Designing an antibody Fv against CopZ

The target is the bacterial copper chaperone CopZ: MAETKIAIEGMSCQHCVMAVKKALGSVPGILETDVQIGSASVKFDDSKAKKEDIENSIEKAGYKVVRK

The starting Fv, numbered sequentially along each chain, is: VH: EVQLVQSGAEVKKPGSSVKVSCKASGGNFRFFIISWVRQAPGQGLEWMGGISLFLDEINYAQKFQGRVTITADESTSTAYMELSSLRSEDTAVYYCARKSLRDPEDQISWGQGTLVTVSS VL: NFMLTQPHSVSESPGKTVTISCTRSSGNIGSYDVYWYQQRPGSAPTTVIYRDNKRASGVPDRFSGSIDSSSNSASLTISGLKTEDEADYYCQSYESNTIAAVFGGGTKLTVL

Here is the predicted structure of the unmutated complex.
Amino acid sequence: MAETKIAIEGMSCQHCVMAVKKALGSVPGILETDVQIGSASVKFDDSKAKKEDIENSIEKAGYKVVRK
Amino acid sequence: EVQLVQSGAEVKKPGSSVKVSCKASGGNFRFFIISWVRQAPGQGLEWMGGISLFLDEINYAQKFQGRVTITADESTSTAYMELSSLRSEDTAVYYCARKSLRDPEDQISWGQGTLVTVSS
Amino acid sequence: NFMLTQPHSVSESPGKTVTISCTRSSGNIGSYDVYWYQQRPGSAPTTVIYRDNKRASGVPDRFSGSIDSSSNSASLTISGLKTEDEADYYCQSYESNTIAAVFGGGTKLTVL
Repeated sequence: MAETKIAIEGMSCQHCVMAVKKALGSVPGILETDVQIGSASVKFDDSKAKKEDIENSIEKAGYKVVRK
Repeated sequence: EVQLVQSGAEVKKPGSSVKVSCKASGGNFRFFIISWVRQAPGQGLEWMGGISLFLDEINYAQKFQGRVTITADESTSTAYMELSSLRSEDTAVYYCARKSLRDPEDQISWGQGTLVTVSS
Repeated sequence: NFMLTQPHSVSESPGKTVTISCTRSSGNIGSYDVYWYQQRPGSAPTTVIYRDNKRASGVPDRFSGSIDSSSNSASLTISGLKTEDEADYYCQSYESNTIAAVFGGGTKLTVL
């Protein structure tokens, strides 16, 4: 099990949170998510998903991931 | 900029149905929430329902449940609202309005309105 | 499932300040964005405030929006009233975890 917190630009409202939750729900291996305006905390099975898969799903939904 | 253009005014008999269209130009239609809002003469704004393709949600106000059908055609960027079993109380201006899931500075865009008159 | 309650009408003289309230019947008003719309007779609504307190493009800075969590209400404040501000004003918010919207009943602003 792995855990990451991803900072996200462009989230301003509850519908943006819904959209990010929807996008994350399509990634195989996600175990838990906590999506708030500006961030997502994700627990995942790192044998099935990588952090990059999670970041890419958020960007496909139209939000910018802030990378370290 | 996103513009919403609605179909033209209609005169209908009681008991019939009307289908109003709302064509969006600009933006990415899949990421819109399209709402339908009506306004009877001298009355306020009344939400009827809405649709979002990305969220996979269609939602109807309880008052209109069973009489309203909201659909969307992504290929033409057009949403539709159909109201059945029309009666004189359904005479109103019908608006579509749009919120974008991908634009944090979205200010909600409104269509020009469609007058539907129900008379015998 | 909630209601937004607005006064039916308000009036005030040119140059003065008016506040239009919008009270949410259940759930925390601060948890969901509030929009304010202006509608002149014969016209479609236009947005004046989005996301609680942000002015829409082209809206004068004498329009402002605010949230008061203690009264569970939103307010539209218009200072320096002009006769052109005479219109109907609607607040709007959302139900939790859905796309469902709720409109206030509207407030007719008269500028005397």

All structures and binding effects here are predictions from computer-built interfaces, not measurements.

In the starting Fv, VH P104 rests on target G10 and VL Y94 on target H15. With VH P104A and VL Y94R, does the binder become less sticky?

Prediction: Yes, far less sticky. No reliable binding pose emerges, perhaps because arginine is a poor substitute for a ring against histidine. The parent sequence, meaning the best design so far, is unchanged.

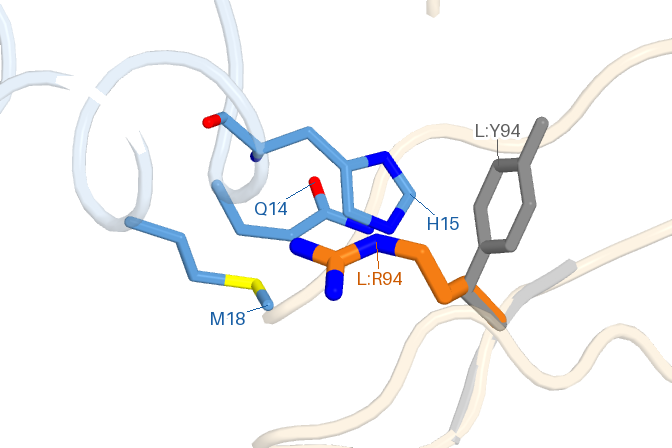
VL Y94R overlaid on the parent's pose near target Q14, H15 and M18, with the old side chain gray, the new orange and the target blue. Throughout, dashed lines are the polar contacts of just the one model drawn; a bond that most other predictions lack is treated as absent in the text.

VH P104 meets target G10, VL R51 meets target S12, and VL I99 grazes target H15. Does VH P104Y with VL R51L/I99N weaken or strengthen the association?

Prediction: It weakens it greatly and is dropped. The pose is uncertain, but losing proline's rigidity or arginine's polar end may be costly.

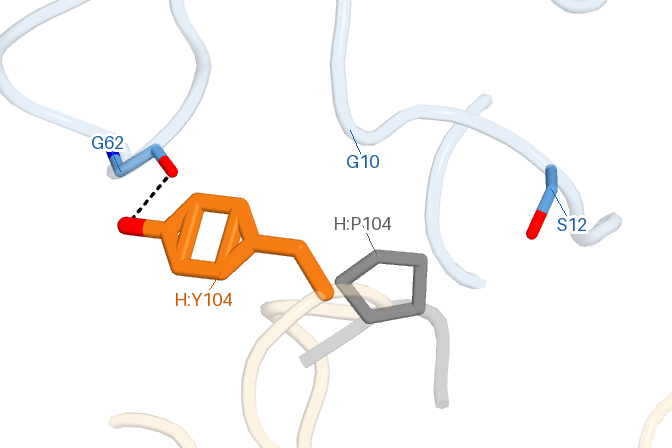
VH P104Y near target G10, S12 and G62.

VH K99 and VL Y94 both lie against target H15. How would you describe the impact of VH K99M with VL Y94N?

Prediction: Negative, most likely, so the parent stays. The candidate cannot be placed reliably; changing both neighbors may disrupt the histidine's pocket.

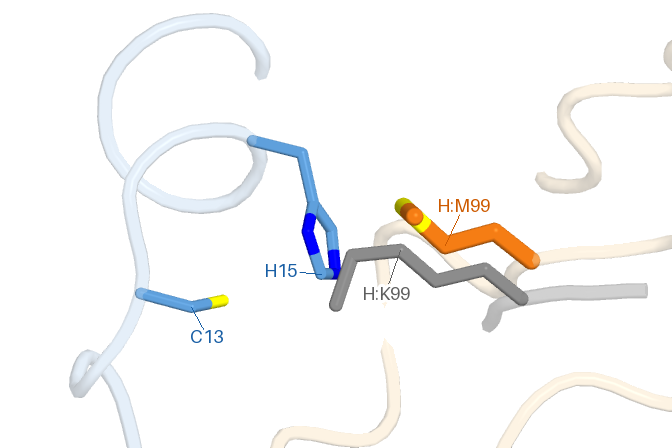
VH K99M near target C13 and H15.

VH I33, like K99, borders target H15. Does VH I33L/K99E make the binder less sticky?

Prediction: Yes, less sticky, and neither replacement is kept. Without a dependable pose, charge reversal and altered branching are both possible causes.

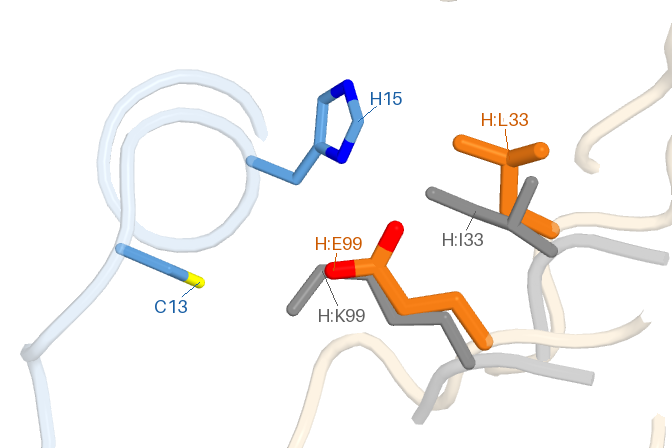
VH I33L/K99E near target C13 and H15.

VH D56 only just reaches target K22. Does VH D56W weaken or strengthen the association?

Prediction: It weakens it, so D56 stays. The pose is unresolved, but a bulky, neutral ring plausibly suits lysine less than an acid does.

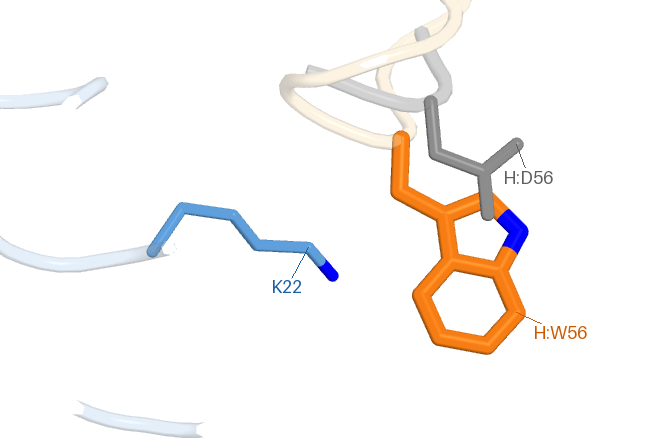
VH D56W near target K22.

VL Y32 leans on target Q14. What is the impact of VL Y32F on binding?

Prediction: Negligible, most likely, and the parent stands. Phenylalanine keeps the contact, suggesting that the hydroxyl adds little.

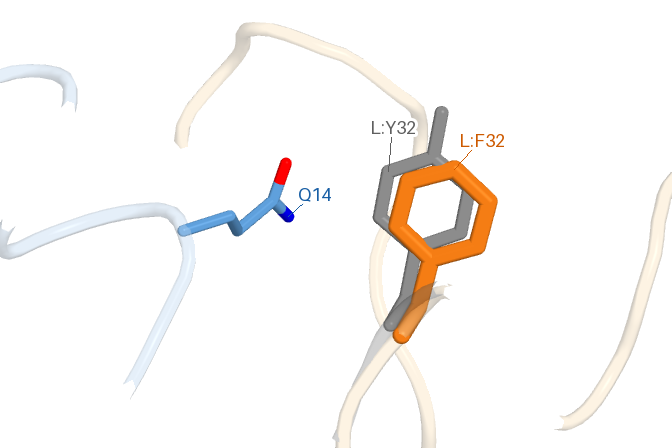
VL Y32F near target Q14.

VH L55 covers target M18 and A19, VH L101 touches target H15 and forms a backbone hydrogen bond to Y63, and VH R102 meets target G62. With VH L55I/L101I/R102G, is the binder less sticky?

Prediction: Yes, less sticky, and the candidate is set aside. No clear pose forms. Isoleucine's earlier branch may fit poorly, or glycine may loosen CDR-H3.

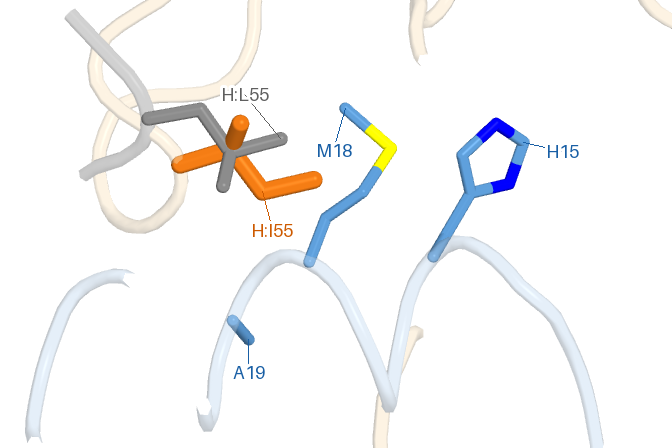
VH L55I near target H15, M18 and A19.

VH F31 sits against target A61, while VH D56 and E57 skim target K22 and M18, respectively. Does VH F31M/D56E/E57M weaken or strengthen the association?

Prediction: It strengthens it, giving a new parent sequence. E56 lies along target K22 and forms a salt bridge, M57 settles against target M18, and M31 only brushes target A61 and Y63. A longer acid and a nonpolar partner for methionine probably help, though their contributions cannot be separated.

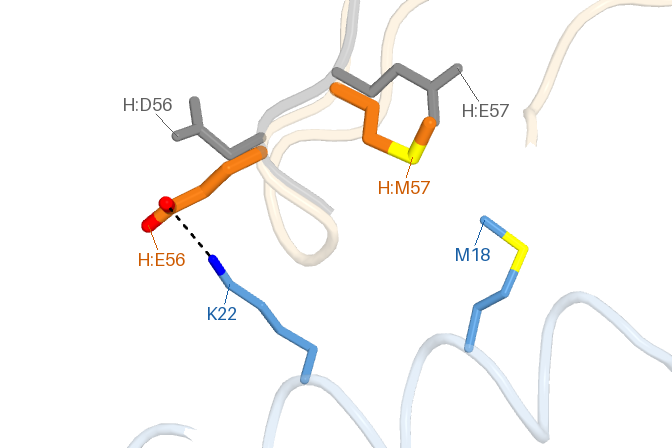
VH D56E/E57M near target M18 and K22.

VH F54 spans target A19, K22 and A61, and VL Y94 flanks target H15. How would you describe the impact of VH F54Y with VL Y94R?

Prediction: Strongly negative, most likely, so the parent stays. The pose is unreliable. Both candidates containing VL Y94R fare badly, which casts suspicion on it without isolating it.

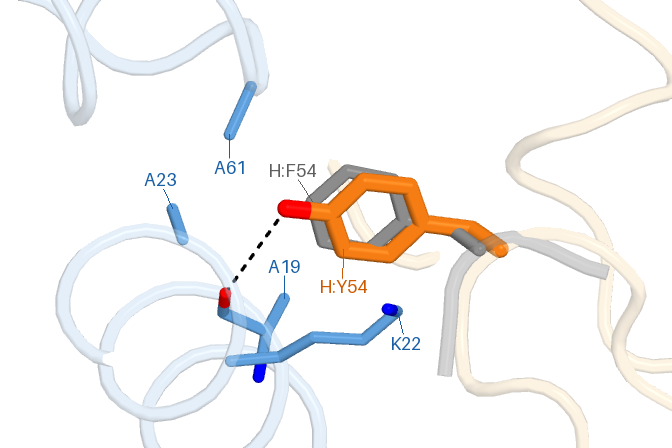
VH F54Y near target A19, K22, A23 and A61.

Neither VH S52 nor D106 touches the target consistently. Does VH S52A/D106V make the binder less sticky?

Prediction: No, stickier, and both replacements carry forward. Neither makes a steady contact, but VH D103 now meets target G10, hydrogen bonds with it backbone to backbone, and also bonds to target S12. The benefit may be indirect, through a repositioned CDR-H3.

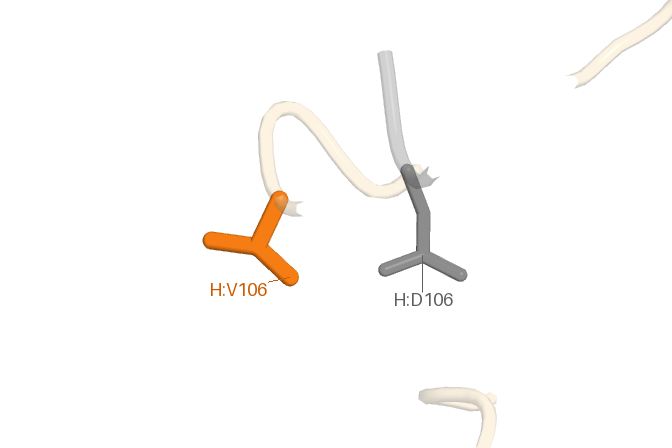
VH D106V, with no target residue close enough to draw.

VH L55 covers target M18 and A19, VH L101 engages target H15 and Y63, and VH D103 bonds to target G10 and S12. Does VH L55A/L101D/D103H weaken or strengthen the association?

Prediction: It weakens it sharply and is discarded. No trustworthy pose results. Shortening one leucine and making the other an acid probably sacrifices nonpolar packing.

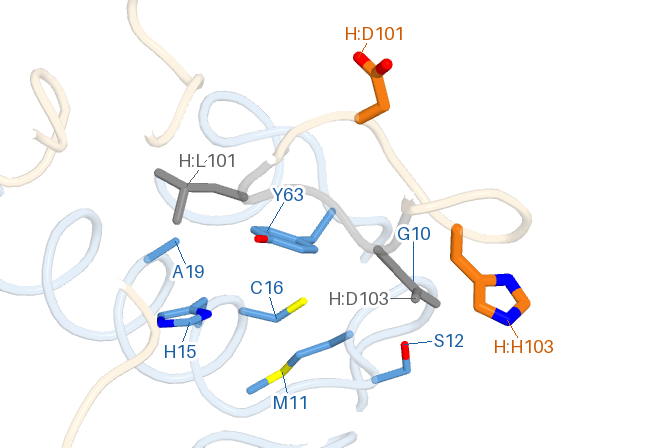
VH L101D/D103H overlaid on the parent's pose near target G10, S12, H15 and Y63.

VH R102 lies over target G62. What is the impact of VH R102L?

Prediction: Positive, most likely, and it joins the parent sequence. Leucine contacts both G62 and Y63 of the target, suggesting that this loop prefers a compact nonpolar neighbor to a long, charged one.

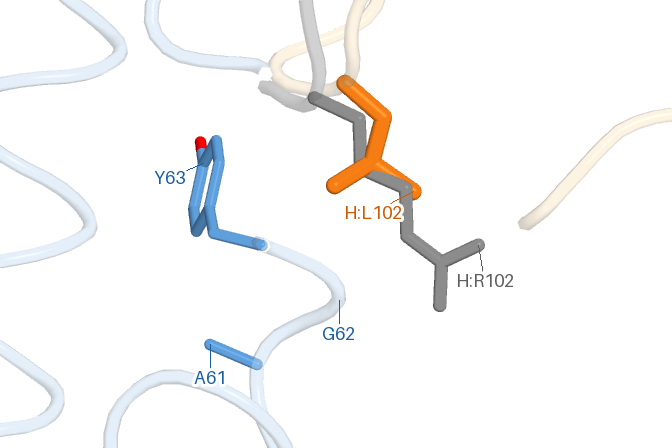
VH R102L near target A61, G62 and Y63.

VH V106 and VL D33 each graze target S12 and C13. With VH V106Y and VL D33L, does the binder become less sticky?

Prediction: Yes, less sticky, so the parent stands. Both new residues press against target C13, and Y106 also contacts and hydrogen bonds to target H15. These added contacts do not explain the decline.

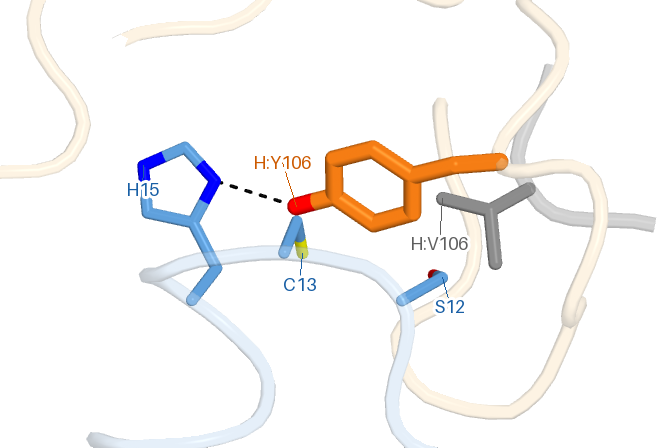
VH V106Y near target S12, C13 and H15.

VH Q107 has no lasting target contact, while VL Y32 touches target Q14 and H15. Does VH Q107V with VL Y32E weaken or strengthen the association?

Prediction: It strengthens it, and both are adopted. E32 retains only target Q14, V107 still lacks a steady contact, and VH V106 now rests on target S12. The loops may seat better, but neither replacement earns sole credit.

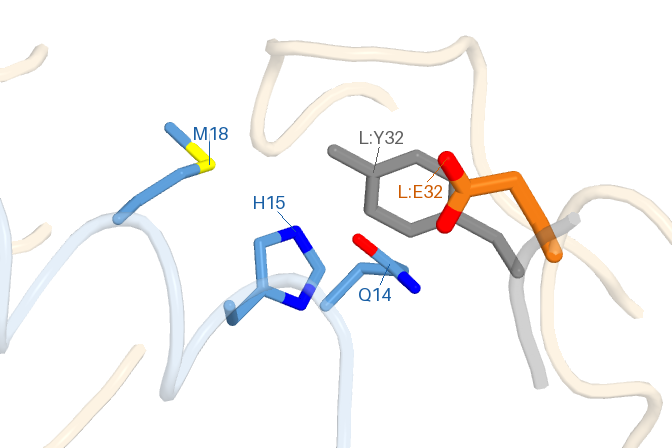
VL Y32E near target Q14, H15 and M18.

VH M31 brushes target A19, A61 and Y63, and VH E56 lies against target K22 in a salt bridge. How would you describe the impact of VH M31F/E56D?

Prediction: Strongly negative, most likely; the parent is retained. F31 regains target A61, and D56 keeps the bridge without the packing. VH F54, L102 and V106 lose contact with target A23, Y63 and S12, respectively, suggesting that the ring or the shorter acid shifts the wider interface.

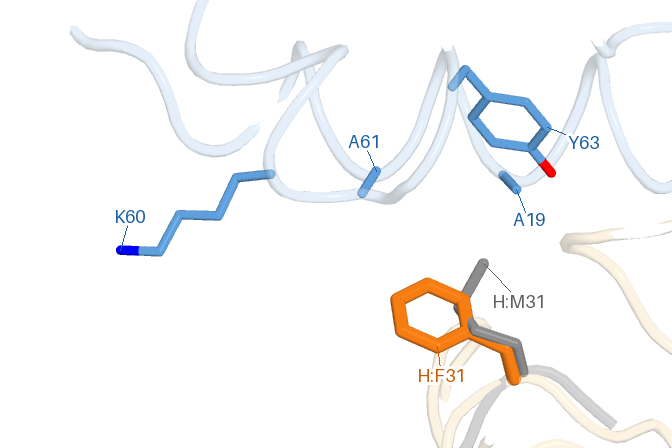
VH M31F near target A19, K60, A61 and Y63.

VH F54 covers target A19, K22 and A23, VH L102 meets target G62 and Y63, and VL N97 skims target M18. Does VH F54L/L102I with VL N97Y make the binder less sticky?

Prediction: Yes, far less sticky, and nothing is kept. L54 merely grazes target A19, K22 and A61, as I102 does target G10 and Y97 target M18. VH P104 loses its bond to target S12, and VH V106 its hold on target S12 and C13. Shape apparently matters as well as hydrophobicity.

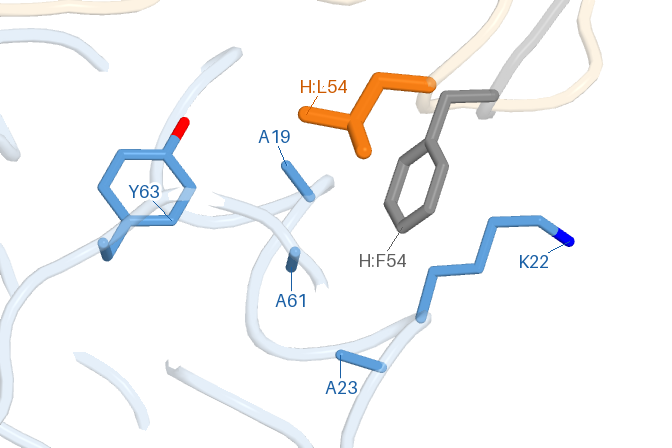
VH F54L near target A19, K22, A23 and A61.

VH K99 touches target C13 and hydrogen bonds to H15, while VH L101 engages target H15 and Y63. Does VH K99F/L101I weaken or strengthen the association?

Prediction: It weakens it greatly, leaving the parent unchanged. F99 keeps target C13 but loses the hydrogen bond, while I101 keeps its contacts and adds target A19. The grip of VH P104 and V106 on target S12 and C13 is again lost, and these losses probably outweigh the gain.

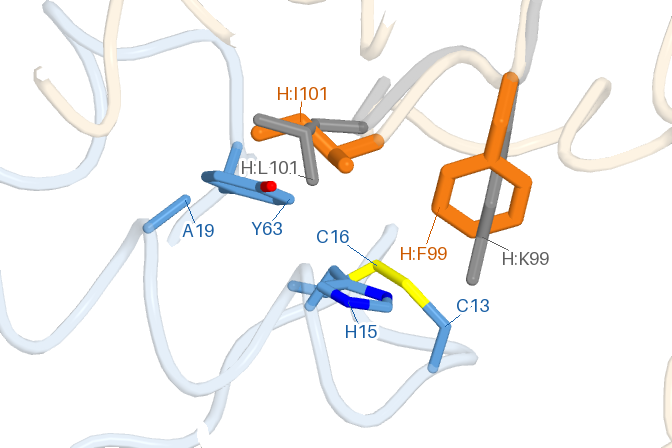
VH K99F/L101I near target C13, H15, A19 and Y63.

The best design overall, predicted to bind far better than the start, carries VH F31M/S52A/D56E/E57M/R102L/D106V/Q107V and VL Y32E: VH: EVQLVQSGAEVKKPGSSVKVSCKASGGNFRMFIISWVRQAPGQGLEWMGGIALFLEMINYAQKFQGRVTITADESTSTAYMELSSLRSEDTAVYYCARKSLLDPEVVISWGQGTLVTVSS VL: NFMLTQPHSVSESPGKTVTISCTRSSGNIGSEDVYWYQQRPGSAPTTVIYRDNKRASGVPDRFSGSIDSSSNSASLTISGLKTEDEADYYCQSYESNTIAAVFGGGTKLTVL

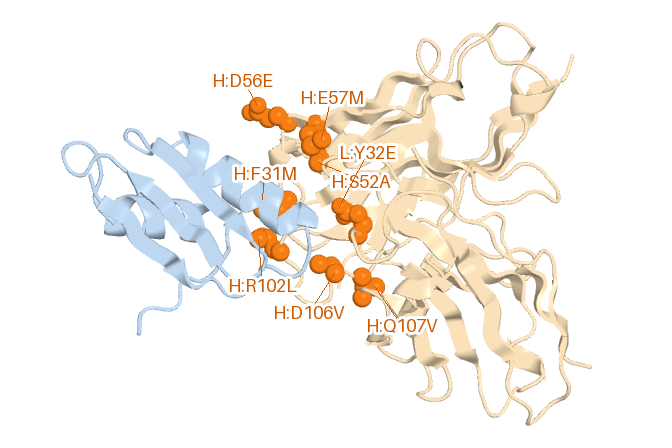
The final complex, with the target pale blue, the binder pale orange and side chains changed from the start as orange spheres.

The predictions favor surrounding target H15 with nonpolar VH I33 and L101, aromatic VL Y94, and hydrogen bonds from VH K99 and the VL T98 backbone. Along the target helix from M18 to A23, they favor a ring at VH 54, nonpolar chains at VH 55 and 57, and glutamate at VH 56 for target K22. VH L102 suits target G62 and Y63, while VH P104, VH V106 and VL R51 hold the region around target S12. VL 32, beside target Q14, accepts a ring or glutamate.

They disfavor tryptophan at VH 56 and restoring VH F31 and D56 together. Replacing VH F54, L55, K99, L101, P104 or VL Y94 also looks risky, though that evidence comes only from combined replacements.